# Reading a minibinder's interface with a ferric siderophore reductase domain protein

The binder covers a mixed surface, where aromatic side chains from a helix and nearby loops lie alongside polar and charged groups. This surface belongs to the target, a ferric siderophore reductase C-terminal domain-containing protein from Paenibacillus. All structures and binding effects described here are computed, and none is measured.

The target sequence: MGTVDFQQLEEKFFLTLNKLENIVLTIPALDLLKVENMKHLIDTYGTLIKARERSTAAAFFISWYAGVCGAMQYMLYRGDELLLDLSLSNLSVQLYAGDHYPLFSFKINEARFSQVPIMDRDDGYKKSLDSFYREQVTPVIQILSQLAQINVIPLWGQIVNALYAQMEEELIEASDEKSRTRIIYYFKLLTHDVDASAFALRKNPFDIKPNFIQHPNIPDQKMLMKTACCLAYCLDSEFGYCYACPRLKEKDRALMRANER

The starting design, a helical minibinder of 82 residues: MFHYIRSYILKPLVEEGPSLTPQVILSDLRVIRKLFRPSGSEDSEKFKALLDETIAAVENGDYTDEELHQRLKDLDDINARV

Each variant is made from the baseline, meaning the best design so far, and is compared with it.

## 1. L35Y

Would L35Y tighten or loosen the grip on the target? The prediction is that it loosens it greatly.

Leu35, in the binder's second helix, rests against the target's Phe14 and Trp64. With tyrosine there, the complex cannot be modelled reliably, so there are no new contacts to inspect. A plausible inference is that this aromatic patch suits leucine but cannot accommodate a longer, rigid side chain with a polar tip. Leu35 stays.

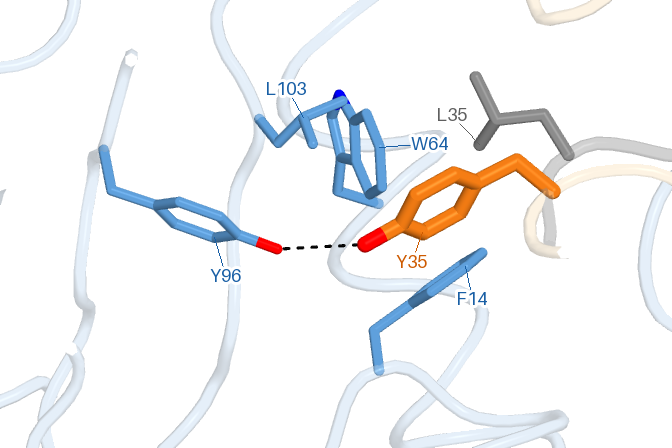
L35Y is shown with the old side chain in gray, the new one in orange, and the target's Phe14, Trp64, Tyr96 and Leu103 in blue. Only one of the repeated predictions is pictured each time, with dashes for its possible hydrogen bonds; the description keeps to bonds found in a majority of the models.

## 2. M1W

In which direction does M1W push binding? Downward, as modelled.

Met1, just ahead of the binder's first helix, touches the target's Phe60, Ser63, Trp64 and Cys230. Tryptophan trades Phe60 for the target's Phe14 and adds a hydrogen bond to Ser63. Meanwhile, the binder's Phe2 and Ile5 both lose Trp64, and its Lys34 loses Phe14. The bulky indole seems to make its contacts at the expense of other residues, and the starting design remains the baseline.

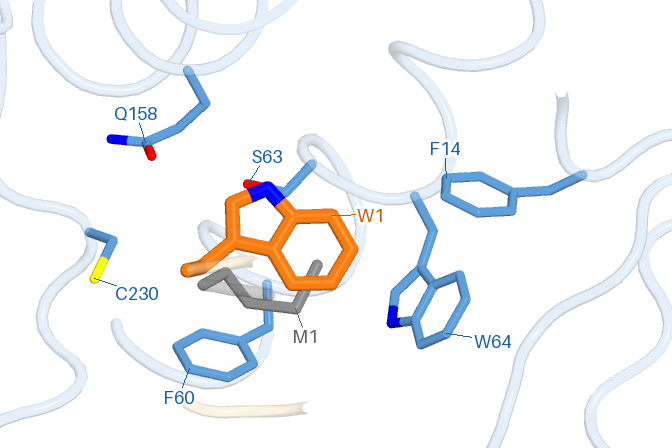
M1W is shown with target residues including Phe14, Phe60, Ser63, Trp64 and Cys230.

## 3. P12A

Should we expect P12A to boost binding? Yes, a large boost is predicted.

Pro12, in the binder's first helix, has no lasting contact with the target. Alanine settles against the target's His100, which also gains a hydrogen bond from the binder's Glu16 and a contact with its Leu20. The binder's Lys34 lets go of the target's Phe14.

Proline lacks the amide hydrogen that a regular helix needs, so replacing it probably lets this stretch fit better around His100. P12A enters the baseline.

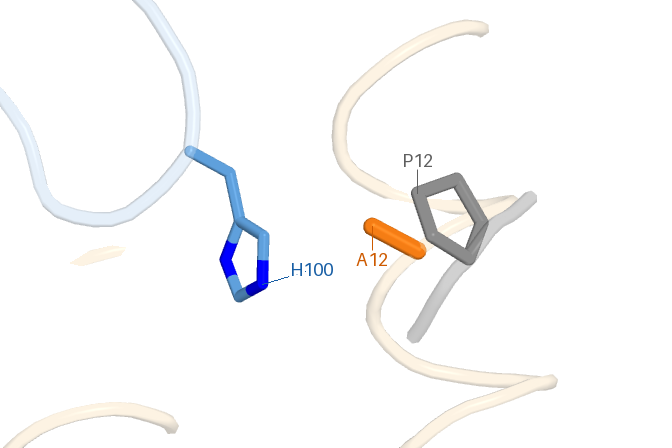
P12A is shown with the target's His100.

## 4. V24Y

Would V24Y strengthen or weaken the hold on the target? It is expected to weaken it.

Val24, in the binder's second helix, lies against the target's Asp99. Tyrosine keeps that contact, hydrogen bonds to the Asp99 backbone and reaches the neighboring His100. The binder's Lys34 regains the target's Phe14, but its Leu20 comes away from His100. The large ring may displace an arrangement worth more than the new bond. Val24 is kept.

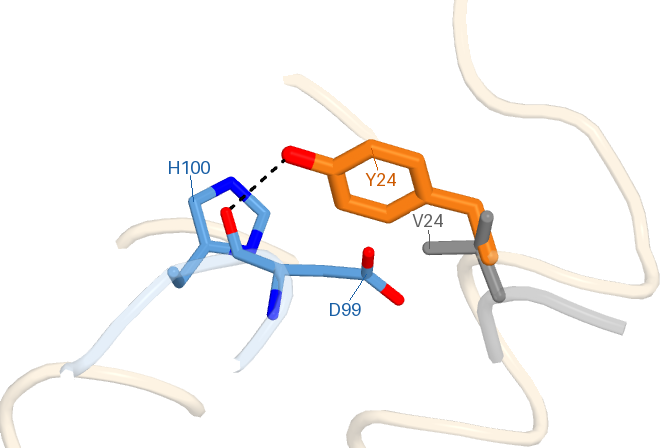
V24Y is shown with the target's Asp99 and His100.

## 5. V24L

Which way does V24L move binding? Predicted binding goes down.

Leucine only grazes the target's Asp99, where valine sits in steady contact. The binder's Tyr8 picks up the target's His100 and its Lys34 picks up the target's Phe14, yet its Leu20 again loses His100. Both larger side chains bring that same loss, which suggests that room at position 24 is limited. The baseline is unchanged.

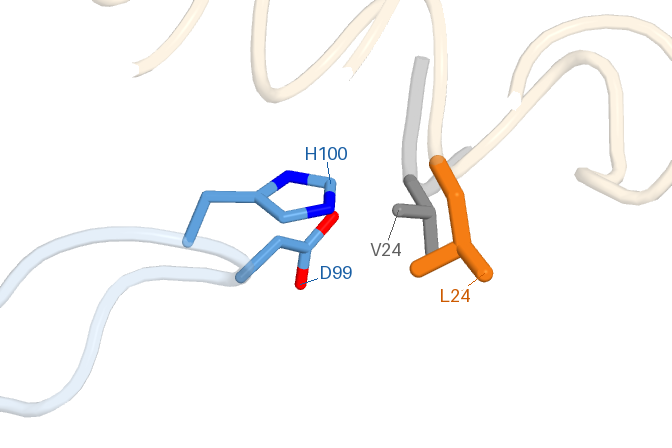
V24L is shown with the target's Asp99 and His100.

## 6. M1A

Should we expect M1A to improve binding? Yes, the prediction is an improvement.

Methionine reaches the target's Phe60, Ser63, Trp64 and Cys230, whereas alanine touches only Phe60, so the contacts alone do not explain the gain. Taken with the tryptophan result, it suggests that a compact residue suits this end of the binder, perhaps because it fits without crowding and has no flexible chain to immobilize. M1A joins P12A in the baseline.

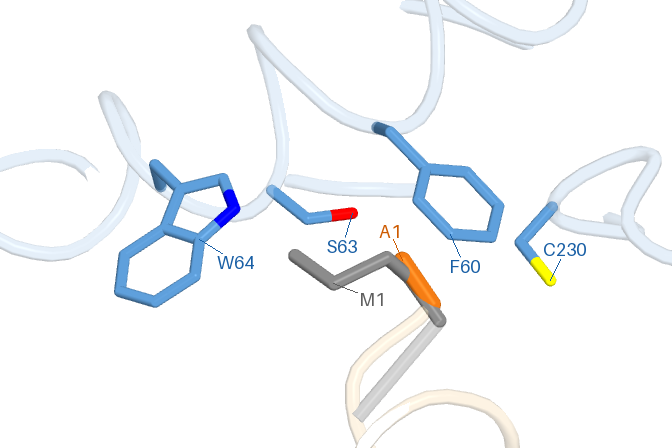
M1A is shown with the target's Phe60, Ser63, Trp64 and Cys230.

## 7. Y4R

Would Y4R tighten or loosen the grip? It loosens the modelled grip.

Tyr4, in the binder's first helix, nestles among the target's Phe60, Tyr101, Ala232, Leu235, Ser237 and Phe239. Arginine keeps much of this company and forms hydrogen bonds to Ser237 and the Ala232 backbone, but it loses Tyr101. This largely nonpolar pocket probably prefers an aromatic ring to a charge that must shed water to enter. Tyr4 stays.

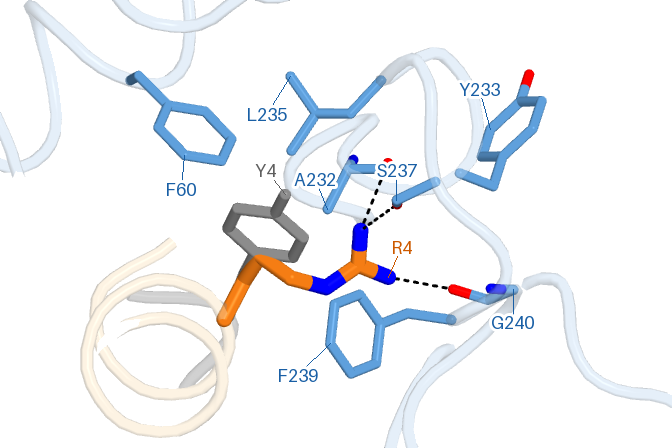
Y4R is shown with target residues including Phe60, Ala232, Leu235, Ser237 and Phe239.

## 8. E45F

In which direction does E45F push binding? Nowhere much, as predicted binding stays about level.

Glu45, in the binder's third helix, does not consistently touch the target. Phenylalanine reaches the target's Ile172, and the backbone of the binder's Gly40 gains a hydrogen bond to the target's Glu168. These additions bring no clear benefit, possibly because the ring remains largely exposed to water. The change is not carried forward.

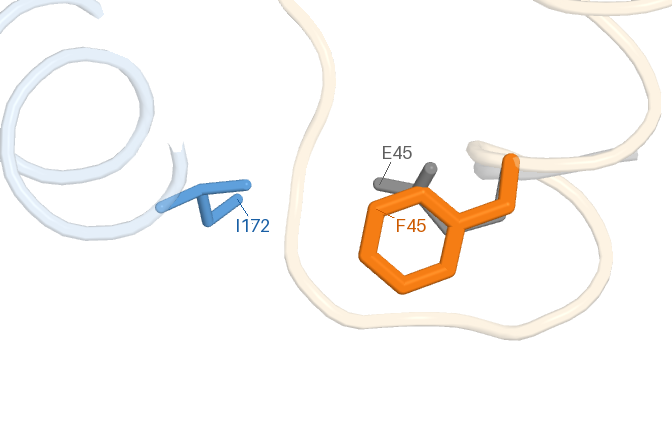
E45F is shown with the target's Ile172.

## 9. H3K

Is H3K likely to boost binding? No, expect about the same affinity.

His3, in the binder's first helix, leans on the target's Phe239. Lysine gives that up and touches the target's Cys242 instead. Swapping one contact on this loop for another appears to be an even trade, and the baseline keeps His3.

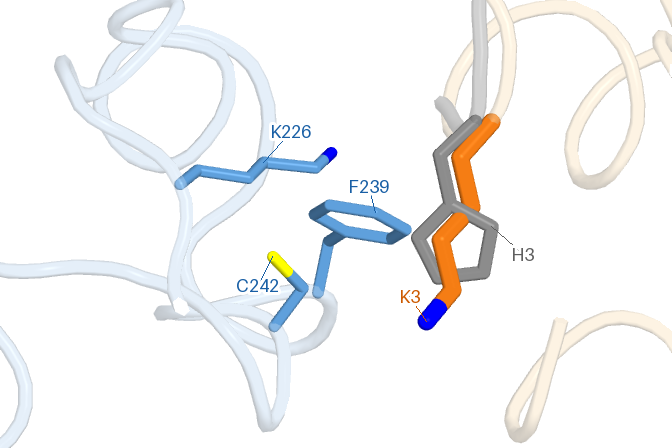
H3K is shown with the target's Lys226, Phe239 and Cys242.

## 10. V24S

Would V24S firm up or relax the hold on the target? Neither, by the prediction.

Serine replaces valine's contact with a hydrogen bond to the target's Asp99, while the binder's Ser27 loses its own bond to that residue. Farther off, the binder's Tyr4 gains the target's Asp236, and its Asp43 loses a hydrogen bond to the target's Asn217.

Unlike tyrosine and leucine, serine leaves the binder's Leu20 on the target's His100, so size seems to matter more than polarity here. Val24 remains in the baseline.

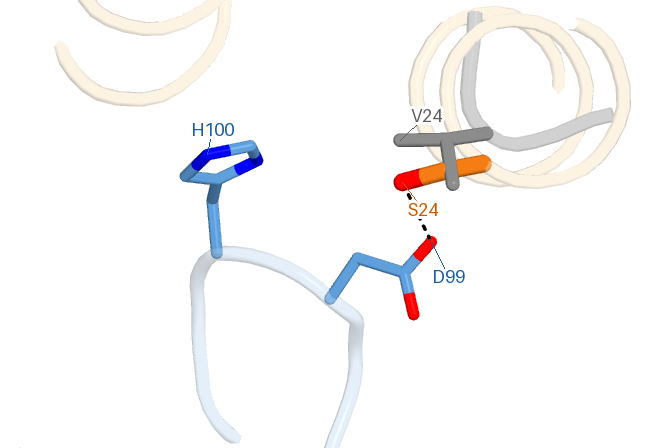
V24S is shown with the target's Asp99 and His100.

## 11. R37K

Which way does R37K shift binding? Computed binding stays roughly put.

Arg37, in a binder loop, lies along the target's Ala165, Gln166 and Glu169, forming a salt bridge with Glu169 and a hydrogen bond to the backbone of the target's Lys12. Lysine preserves everything except that backbone bond. A long, positively charged side chain therefore appears sufficient. Arg37 is retained.

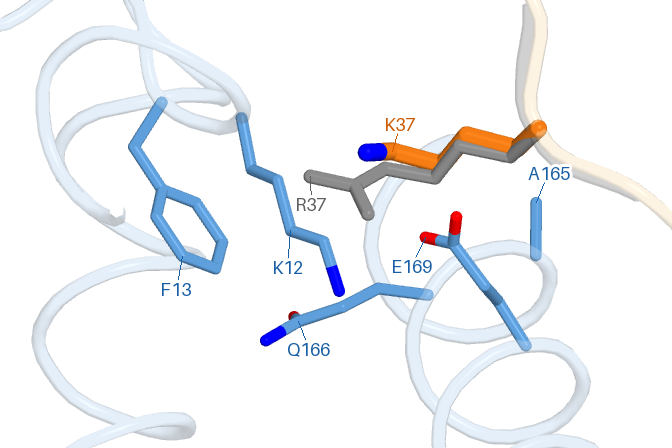
R37K is shown with the target's Lys12, Phe13, Ala165, Gln166 and Glu169.

## 12. H3M

Should we expect a boost from H3M? No, little difference is predicted.

Methionine keeps histidine's contact with the target's Phe239 and extends to its Cys242. The binder's Asp43 also switches its hydrogen bond from the target's Asn217 to the nearby His215. Histidine, lysine and methionine fare alike, suggesting that position 3 is tolerant of different chemistry. His3 stays.

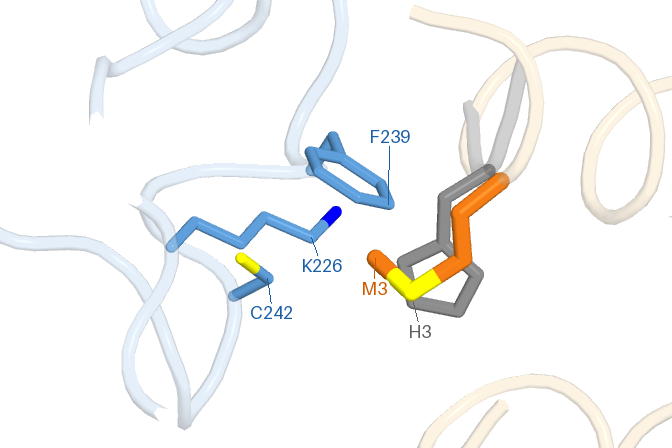
H3M is shown with the target's Lys226, Phe239 and Cys242.

## 13. F2Y

Would F2Y tighten or loosen the grip? Likely neither, since modelled binding is about the same.

Phe2, in the binder's first helix, sits against the target's Phe14, Ser63 and Trp64. Tyrosine loses Trp64 but reaches the target's Ala162 and hydrogen bonds to the Ser63 backbone. The binder's Arg37 also ends up near the target's Lys12, another positive charge. The gains and losses may cancel, and Phe2 is kept.

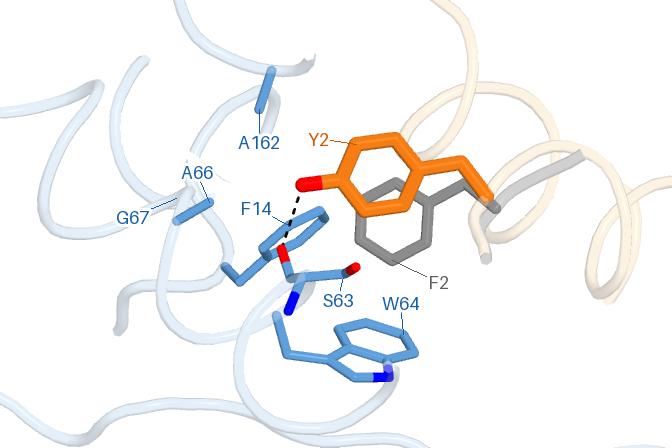
F2Y is shown with target residues including Phe14, Ser63, Trp64 and Ala162.

## 14. R81Q

In which direction does R81Q move binding? It is predicted to stay about where it is.

Arg81, in the binder's fourth helix, touches the target's Asn217. Glutamine keeps that contact and adds the target's Pro216 and Glu260, with a hydrogen bond to the latter. Such a bond may do little more than replace bonds to water, which would explain the lack of gain. The baseline keeps Arg81.

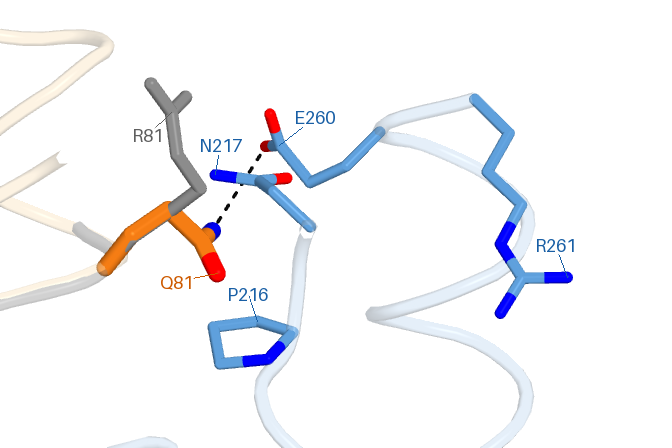
R81Q is shown with the target's Pro216, Asn217, Glu260 and Arg261.

## 15. A1P

Should we expect A1P to boost binding? No, expect essentially no difference.

The binder's Ala1 touches the target's Phe60, and proline adds the target's Ser63 and Cys230. Proline is compact, and at the start of the chain it has no helix to interrupt. The result fits the idea that modest size counts for more here than added contact. Ala1 stays.

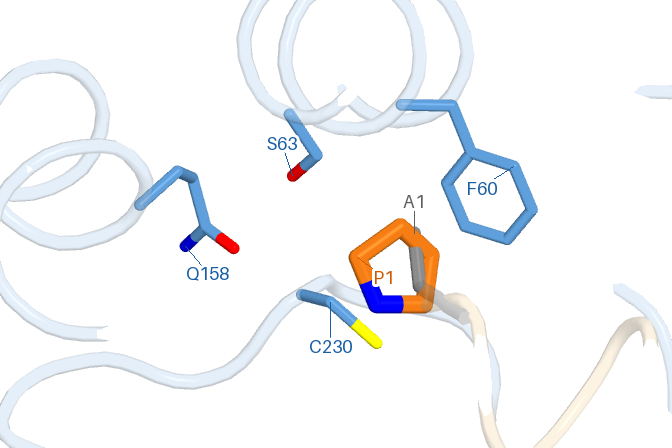
A1P is shown with the target's Phe60, Ser63, Gln158 and Cys230.

## What the target wants from a binder

The best design in this series is P12A+M1A, which is predicted to bind far better than the start and has a confidently modelled interface.

Its sequence: AFHYIRSYILKALVEEGPSLTPQVILSDLRVIRKLFRPSGSEDSEKFKALLDETIAAVENGDYTDEELHQRLKDLDDINARV

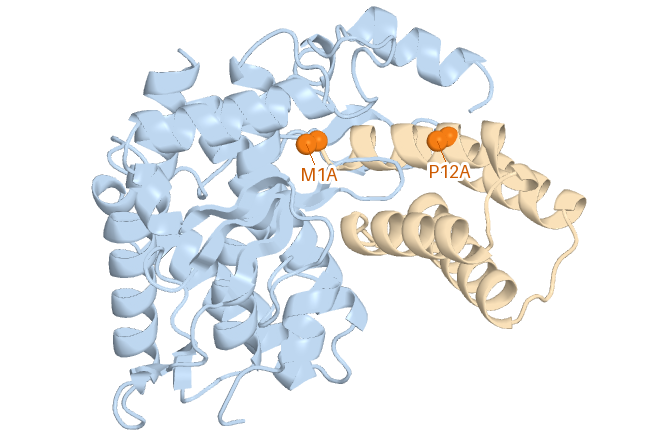
The whole final complex is shown with the target in pale blue, the binder in pale orange, and the side chains of P12A+M1A as orange spheres.

The predictions favor a nonpolar binder face against the target's aromatic residues Phe14, Phe60, Trp64 and Tyr101. The binder supplies it through Phe2, Tyr4, Ile5, Tyr8, Ile9 and Leu35, although positions 5, 8 and 9 are not varied here. Tyrosine is preferred to arginine at position 4, leucine is strongly preferred to tyrosine at 35, and either phenylalanine or tyrosine serves at 2.

Around the target's Asp99 and His100, they favor alanine over proline at binder position 12, with the binder's Glu16 and Leu20 reaching His100, and a small residue such as valine or serine at 24. Position 1 does best with compact alanine or proline. At 37, either arginine or lysine pairs with the target's Glu169, while positions 3, 45 and 81 are indifferent to the changes tried.

The choices to avoid, as modelled, are bulk at positions 1 and 24, arginine's charge at 4, proline at 12 and tyrosine at 35. An added contact or hydrogen bond does not by itself raise predicted affinity, so weigh it against what the rest of the binder gives up.